Antibody Fv design against an MPN domain-containing protein

The target was an MPN domain-containing protein from an unclassified Clostridium.

Target sequence: MPCGPIAGRAYVFAVVHNHPSGDPSPSDADIKITERIAMAAKVCGVDMCDHIIIAGARKNAYFSFRENTGILQ

Starting Fv (heavy chain HC and light chain LC, each numbered sequentially; residues without either label are the target's): VH: QVQLQQSGAEVKKPGESLKISCEASGYSFTGYYIGWVRQMPGKGLEWMGIIDPYDSETRYSPPFQGQVTITADRSITTAYLEWSSLKASDTAMYYCARTKPYKYMYLFDPWGQGTLVTVSS VL: DIQMTQSPDSLAVSLGERATINCESSQTLYSSRLKTNHLAWYQQKPGQPPKLLISWASRRKSGVPDRFSGSGSGTSFTLTISSLQAEDVAVYYCQQVKDDPTTFGQGTRLEIK

Backbone model:
């Protein structure tokens, strides 16, 4: 049972992962895993506040699932 | 301050070449795309194309493919729009605009001040 | 290409009253992949470049006054100005960012009655 924090409803977290290519756009796999992680977190009483893809080869480029999708809503 | 500063107004004759510029400042130039948008006199907005300054990859809207060339020079943080042979129908205001480097999802912010190009005999 | 049609082409609204601008797309702008609508609104004041107001149909850009709101889904979208101010005189454009090439509506000119 992958339950992290169990105390109260204040717990939130973010996921960060890297696209070495320099393209911060999410793949279909990134989208699917984001949905799965967000759902699993809800079952454990924890909110996923964002998933950030950074483009490691391209400075300051990133994609935020919260800013650019309805997936975390 | 994020700014896009465009080159000044141009008055040209049909058949002449032209290259207008869009100098970026206040942010990491290679971290964003630059797009070009045309606005013909009294008309709406038309997306012309986009460049990724990181690798110089370009995409053009079909009516503009082969009609203009979009380039960038990373060393002076500047994007360009170029015609090899202007037509009178090229008379318009031309804007450059920045967007996050997400393919096919071009939300433009900010925009340059525009470059008025007038092409007449 | 996705065609974007705005209505009306122009409107005049009294100061402090509600202004409503509609945008219709020839295809759905809802993405089941991203679970959002790929629609933006821009404001272009006389003599100025466009400014981004709203992304993803309803998300106001930082610094945009609360009187501006976007709504709608699929093929039908609305920009509402709840209490018109003098500085809101502009042409407003919707834009689809779902399919290449990105396309804009023809614009709606808003004036003070």
């Amino acid at each position: 049972m992958p339950c992290g924090p169990i105390a109260g409803r204040a717990y939130v977290f973010a996921v960060v992962h890297n696209h070495p290519s320099g393209d911060p756009s999410p793949s279909d796999a990134d989208i699917k895993i984001t949905e799965r992680i967000a759902m699993a977190a809800k079952v454990c009483g924890v909110d996923m506040c964002d998933h950030i893809i950074i483009a490691g080869a391209r400075k300051n480029a990133y994609f935020s699932f919260r800013e650019n999708t309805g997936i975390l809503q | 301050q994020v700014q896009l500063q465009q080159s000044g107004a141009e008055v040209k004759k049909p058949g002449e070449s032209l290259k207008i510029s869009c100098e970026a400042s206040g942010y990491s130039f290679t971290g964003y795309y630059i797009g070009w948008v045309r606005q013909m006199p009294g008309k709406g907005l038309e997306w012309m194309g986009i460049i990724d300054p990181y690798d110089s990859e370009t995409r053009y809207s079909p009516p503009f493919q082969g009609q203009v060339t979009i380039t960038a020079d990373r060393s002076i943080t500047t994007a360009y729009l170029e015609w090899s042979s202007l037509k009178a129908s090229d008379t318009a205001m031309y804007y450059c605009a920045r967007t996050k480097p997400y393919k096919y999802m071009y939300l433009f912010d900010p925009w340059g001040q525009g470059t008025l190009v007038t092409v007449s005999s | 290409d996705i065609q974007m049609t705005q209505s009306p082409d122009s409107l005049a609204v009294s100061l402090g009253e509600r202004a409503t601008i509609n945008c219709e797309s020839s295809q759905t702008l809802y993405s089941s992949r991203l679970k959002t609508n790929h629609l933006a609104w821009y404001q272009q004041k006389p003599g100025q470049p466009p400014k981004l107001l709203i992304s993803w149909a309803s998300r106001r850009k930082s610094g945009v006054p609360d009187r501006f709101s976007g709504s709608g889904s699929g093929t039908s979208f609305t920009l509402t100005i709840s209490s018109l101010q003098a500085e809101d005189v502009a042409v407003y454009y919707c834009q689809q960012v779902k399919d290449d090439p990105t396309t804009f509506g023809q614009g709606t000119r808003l004036e003070i009655k």

All structures and effects on binding were computed by a model, not measured.

Round 1. LC p.Thr36Asn, in CDR-L1, came out ahead of the starting Fv in the prediction and became the template. The threonine had rested against target Thr69. Asparagine kept that contact and added a hydrogen bond to the Asn68 backbone, which its longer amide side chain probably reached more easily. LC Arg59 lost its bond to the Thr69 backbone but settled against Glu67.

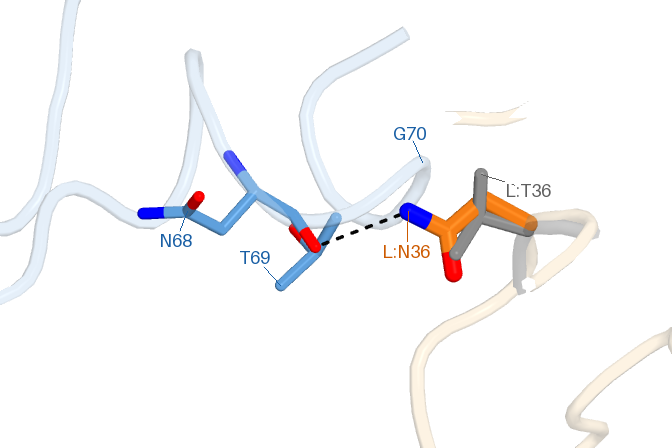
LC p.Thr36Asn beside target Asn68, Thr69 and Gly70, with the old side chain gray, the new one orange and target residues blue. In every panel, a dashed line is a polar contact in that particular model; a bond that most other predictions lack is treated as absent in the text.

Round 2. HC p.Pro101Trp and p.Lys103His (CDR-H3), with LC p.Arg33Met (CDR-L1), scored below the template and were dropped. Tryptophan covered more of the target's Gly22–Ser25 loop, and histidine hydrogen-bonded to Asp23. Methionine still touched Ile31 but lacked the arginine's salt bridge to Asp28 and bond to the Pro26 backbone. Those polar losses may have outweighed the added surface.

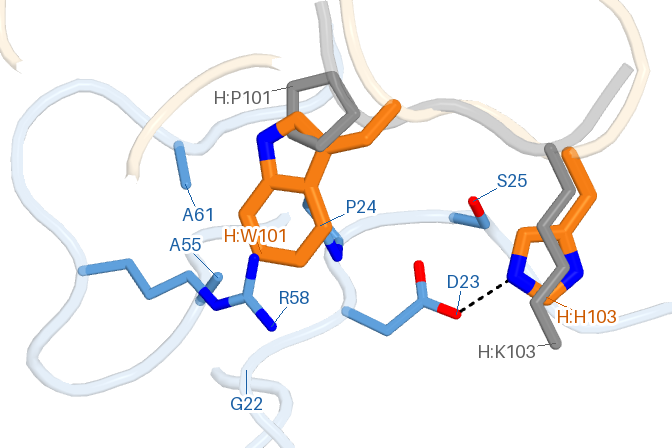
HC p.Pro101Trp and p.Lys103His near target Gly22 to Ser25, Arg58 and Ala61.

Round 3. HC p.Gly31Asp (CDR-H1), p.Tyr54Leu and p.Asp55Tyr (both CDR-H2) together scored above the template and were carried forward. Where glycine had only grazed the target, aspartate lay along Lys59, Asn60 and Ala61, hydrogen-bonding to the Lys59 and Asn60 backbone. Leucine exchanged a bond to the Ala57 backbone for packing there and stayed against Arg58. The new tyrosine reached the Ser21 backbone from a previously unengaged position, and HC Ser28 met Lys59. Individual contributions could not be separated.

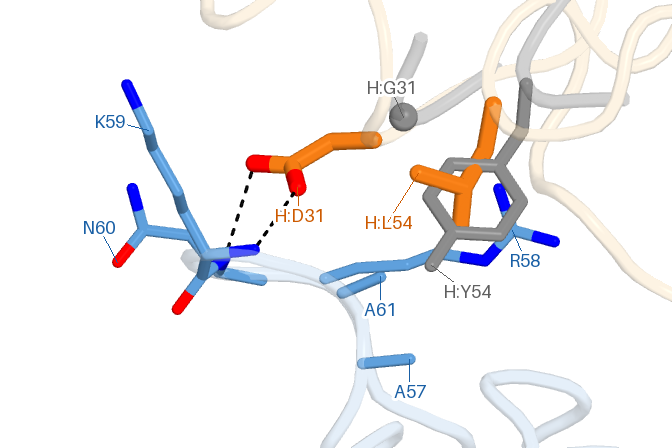
HC p.Gly31Asp and p.Tyr54Leu along target Ala57 to Ala61.

Round 4. With HC p.Tyr55Gln, HC p.Lys103Leu and LC p.Leu34Arg (CDR-L1), the design came out far behind in the prediction, and the round 3 template stayed. Glutamine lost the bond to Ser21, and HC Leu103 lost the main-chain bond that lysine had made to Ser25. LC Arg34 kept its backbone pairing with Gly70 but left Ile31 for Pro26. A charged side chain plausibly suited that hydrophobic spot less well than leucine.

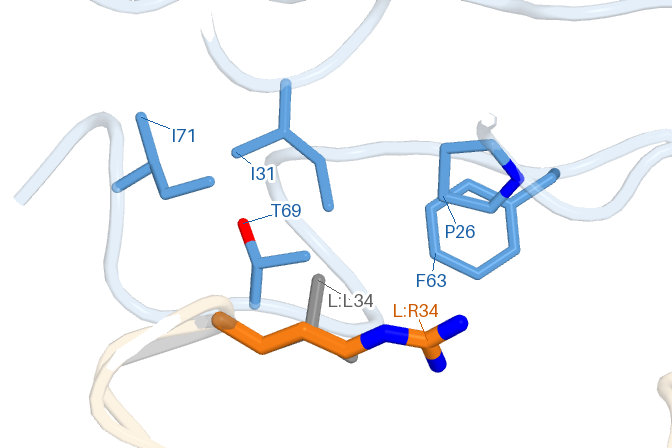
LC p.Leu34Arg among target Pro26, Ile31, Phe63, Thr69 and Ile71.

Round 5. HC p.Leu54Glu, p.Lys100Glu and p.Tyr102Gln, the latter two in CDR-H3, scored far below the template and were discarded. HC Glu54 gave up the packing against Ala57 and Arg58, and reversing the charge at HC 100 removed the salt bridge to Glu67. The tyrosine ring had spanned Pro24, Tyr62 and Phe63 and bonded to the backbone of that Tyr62 strand; glutamine retained only Phe63. Any of these losses could have mattered.

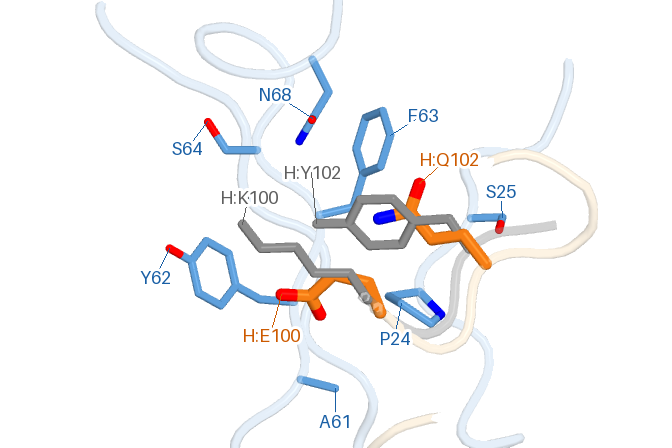
HC p.Tyr102Gln and p.Lys100Glu near target Pro24, Ala61, Tyr62 and Phe63.

Round 6. The prediction put HC p.Ser28Ala (CDR-H1), p.Asp31Asn and p.Asp52Tyr (CDR-H2) far behind, and none was kept. Alanine lost touch with Lys59, asparagine made none of the aspartate's backbone bonds, and tyrosine broke the salt bridge to Arg58. HC Thr30 also lost its main-chain bond to Arg58. Removing both acids beside a basic target loop was a likely cause.

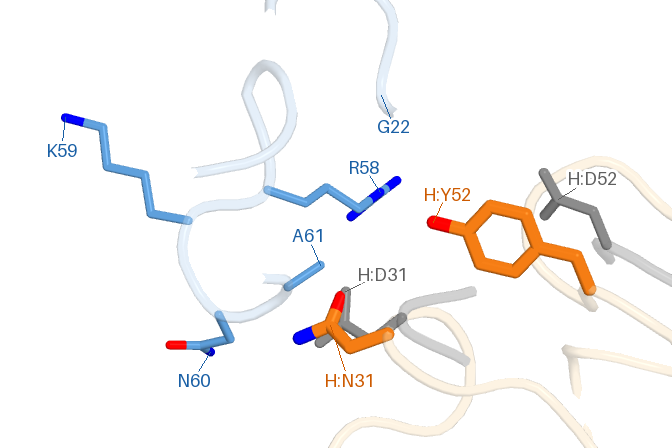
HC p.Asp31Asn and p.Asp52Tyr near target Gly22 and Arg58 to Ala61.

Round 7. LC p.Pro101Thr, in CDR-L3, scored level with the template and was not adopted. Neither residue made lasting contact with the target. HC Tyr102 traded its packing against Tyr62 for a hydrogen bond to Asn68, with no apparent net effect.

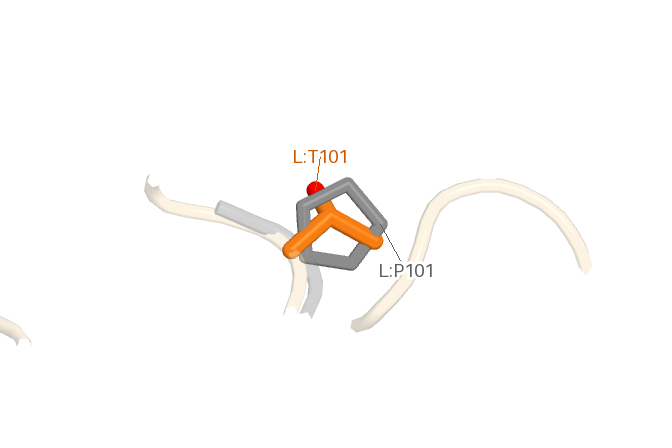
LC p.Pro101Thr, with no target residue near enough to be drawn.

Round 8. HC p.Asp31Asn alone came out far behind in the prediction, so aspartate stayed. The amide abandoned Lys59, Asn60 and Ala61, instead lying against Arg58 and bonding to its backbone, while HC Ser28 lost Lys59. Because the two side chains are nearly the same size, the carboxylate itself appeared to matter. It can accept hydrogen bonds at both oxygens, and its charge probably complemented this basic loop.

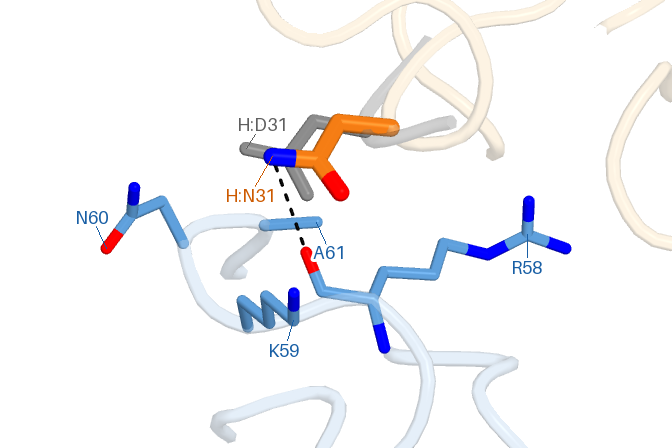
HC p.Asp31Asn beside target Arg58, Lys59, Asn60 and Ala61.

Round 9. Combining HC p.Asp31Ser, HC p.Asp52Tyr and LC p.Trp56Thr (CDR-L2) gave a design that scored far below the template and was set aside. Serine touched only Arg58. Tyrosine hydrogen-bonded to Arg58 and the Gly22 backbone but could not form the salt bridge. Threonine stayed against Asn68 without the tryptophan's bond to the Glu67 backbone. Neighbouring HC Thr30, Leu54 and Tyr55 also lost contacts, suggesting a wider disturbance.

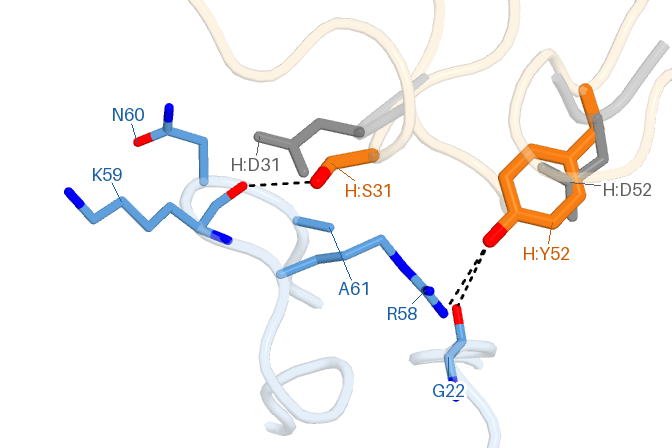
HC p.Asp31Ser and p.Asp52Tyr near target Gly22 and Arg58 to Ala61.

Round 10. HC p.Ser28Thr, p.Asp52Asn and p.Leu54Phe fell far behind in the prediction, leaving the template unchanged. Neutral asparagine merely brushed Arg58, where aspartate had paired with its charge. Phenylalanine kept Arg58 but lost Ala57, and both HC Thr28 and HC Asp31 slipped off Lys59. The missing salt bridge was a plausible contributor, though it was not tested alone.

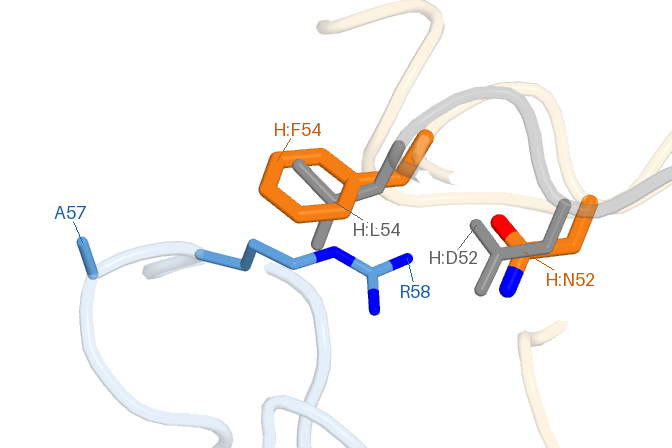
HC p.Leu54Phe and p.Asp52Asn beside target Ala57 and Arg58.

Round 11. LC p.Asn36Ala scored below the template, which kept its asparagine. The methyl group could not hydrogen-bond to the Asn68 backbone and hardly reached Thr69. LC Arg59 regained its bond to Thr69, apparently without compensating. Together with round 1, this suggested that the position benefited from a polar side chain able to reach Asn68.

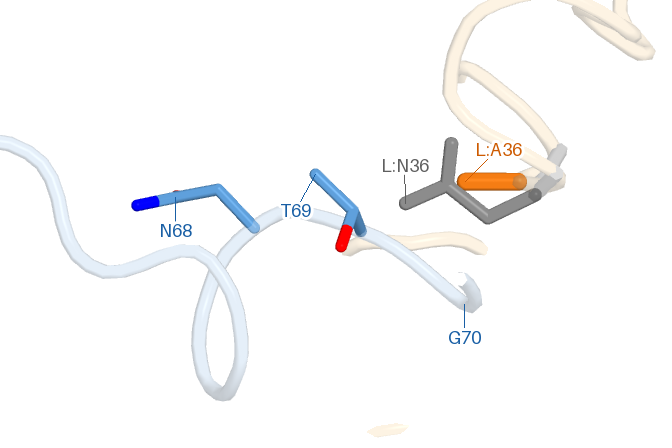
LC p.Asn36Ala beside target Asn68, Thr69 and Gly70.

Round 12. HC p.Asp31Asn, HC p.Tyr102Trp and LC p.Leu34Thr came out far behind in the prediction and were rejected. Asparagine again shifted toward Arg58, this time retaining the Lys59 backbone bond, and the shorter threonine lost Ile31. Tryptophan preserved most of the tyrosine's contacts, exchanging packing with Tyr62 for Asn68. Since HC p.Asp31Asn alone had caused a large drop, little could be concluded about the other mutations.

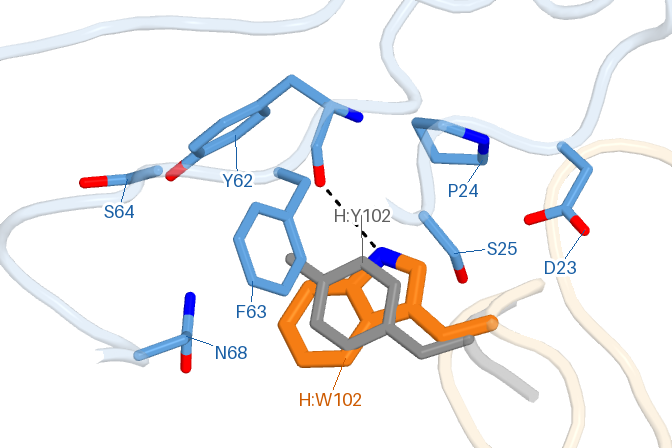
HC p.Tyr102Trp among target Pro24, Tyr62, Phe63 and Asn68.

Round 13. LC p.Asp100Ser, in CDR-L3, made no appreciable difference in the prediction, and the template was retained. Neither side chain engaged the target, which probably explained why this acid could be removed without cost.

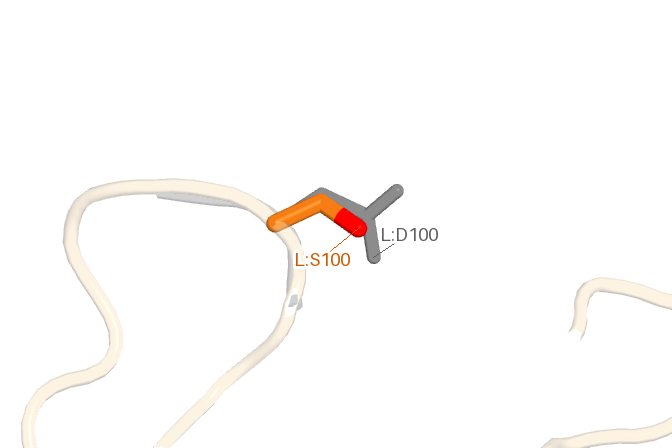
LC p.Asp100Ser, with no target residue within drawing range.

Round 14. A design carrying HC p.Thr30Trp (CDR-H1), HC p.Tyr102Ser and LC p.Trp56Tyr scored far below the template and went no further. The bond from HC 30 to Arg58 survived, as it came from the main chain. LC Tyr56 bonded to Asn68 instead of the Glu67 backbone. Serine lost the ring's contacts with Pro24, Tyr62 and Phe63, and vacating that hydrophobic patch was probably costly.

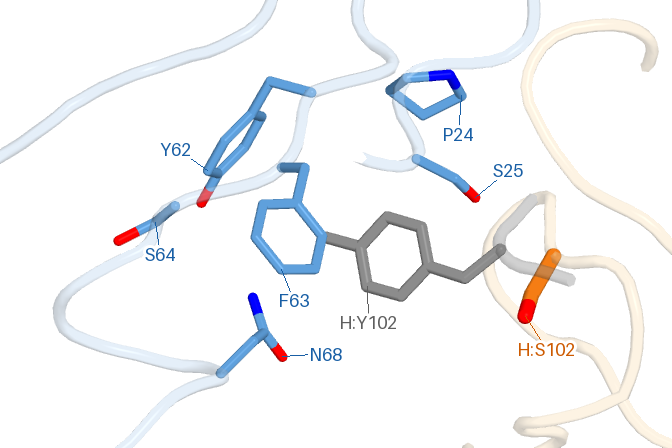
HC p.Tyr102Ser near target Pro24, Ser25, Tyr62 and Phe63.

Round 15. HC p.Ser28Asn, p.Asp31Val and p.Asp52Glu finished far behind in the prediction and were not retained. Glutamate preserved the Arg58 salt bridge, but valine, though touching Asn60 and Ala61, had no polar group for the loop's backbone. HC Asn28 lost Lys59, and HC Thr30, Leu54 and Tyr55 shed contacts with Arg58, Ala57 and Ser21, respectively. Keeping the charge at HC 52 was not enough in this combination.

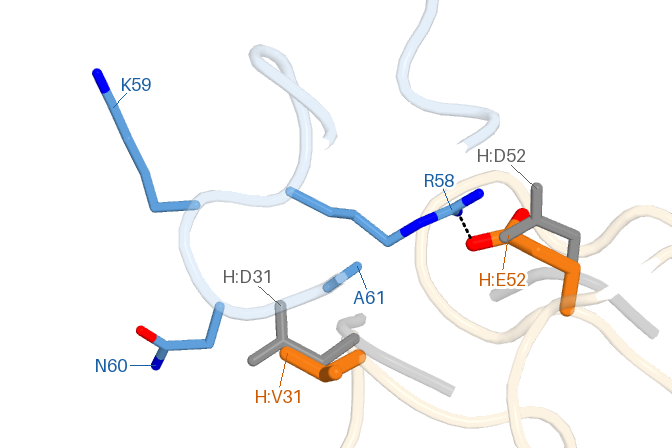
HC p.Asp31Val and p.Asp52Glu beside target Arg58 to Ala61.

The best design was the round 3 template, carrying LC p.Thr36Asn and HC p.Gly31Asp, p.Tyr54Leu and p.Asp55Tyr. It scored far above the starting Fv, and its interface was predicted with moderate confidence.

Final sequence: VH: QVQLQQSGAEVKKPGESLKISCEASGYSFTDYYIGWVRQMPGKGLEWMGIIDPLYSETRYSPPFQGQVTITADRSITTAYLEWSSLKASDTAMYYCARTKPYKYMYLFDPWGQGTLVTVSS VL: DIQMTQSPDSLAVSLGERATINCESSQTLYSSRLKNNHLAWYQQKPGQPPKLLISWASRRKSGVPDRFSGSGSGTSFTLTISSLQAEDVAVYYCQQVKDDPTTFGQGTRLEIK

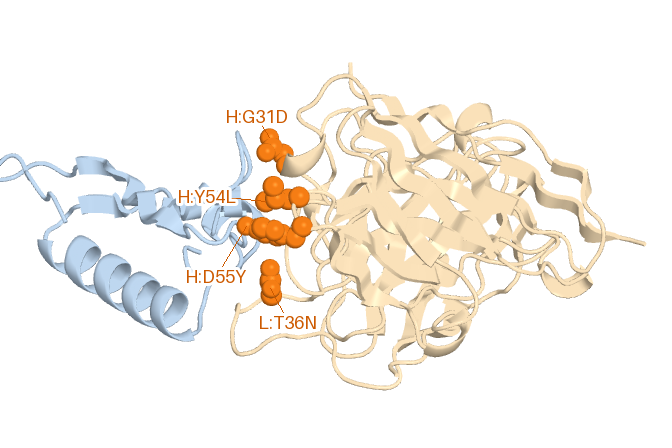
The final complex, with the target pale blue, the binder pale orange and side chains that differ from the start shown as orange spheres.

Against this target, the predictions favored acidic residues facing the basic Arg58–Lys59 loop. The clearest case was aspartate at HC 31, bonding to the loop's backbone, where even asparagine scored far lower. At LC 36 they favored asparagine, which reached the Asn68 backbone, over threonine or alanine.

The remaining preferences rested on combined mutations and were less certain. They included HC Asp52 paired with Arg58, HC Leu54 against Ala57, and HC Tyr55 reaching Ser21. An aromatic ring at HC 102 covered Pro24, Tyr62 and Phe63, while hydrophobic LC Leu34 met Ile31. Basic HC Lys100 and LC Arg33 matched Glu67 and Asp28, and LC Trp56 bonded to the Glu67 backbone.

The predictions argued against neutralizing the acids, breaking the salt bridges, or putting small or polar residues on the hydrophobic patches, even when new contacts appeared elsewhere. The mutations tried at LC 100 and 101, away from the target, offered no predicted gain.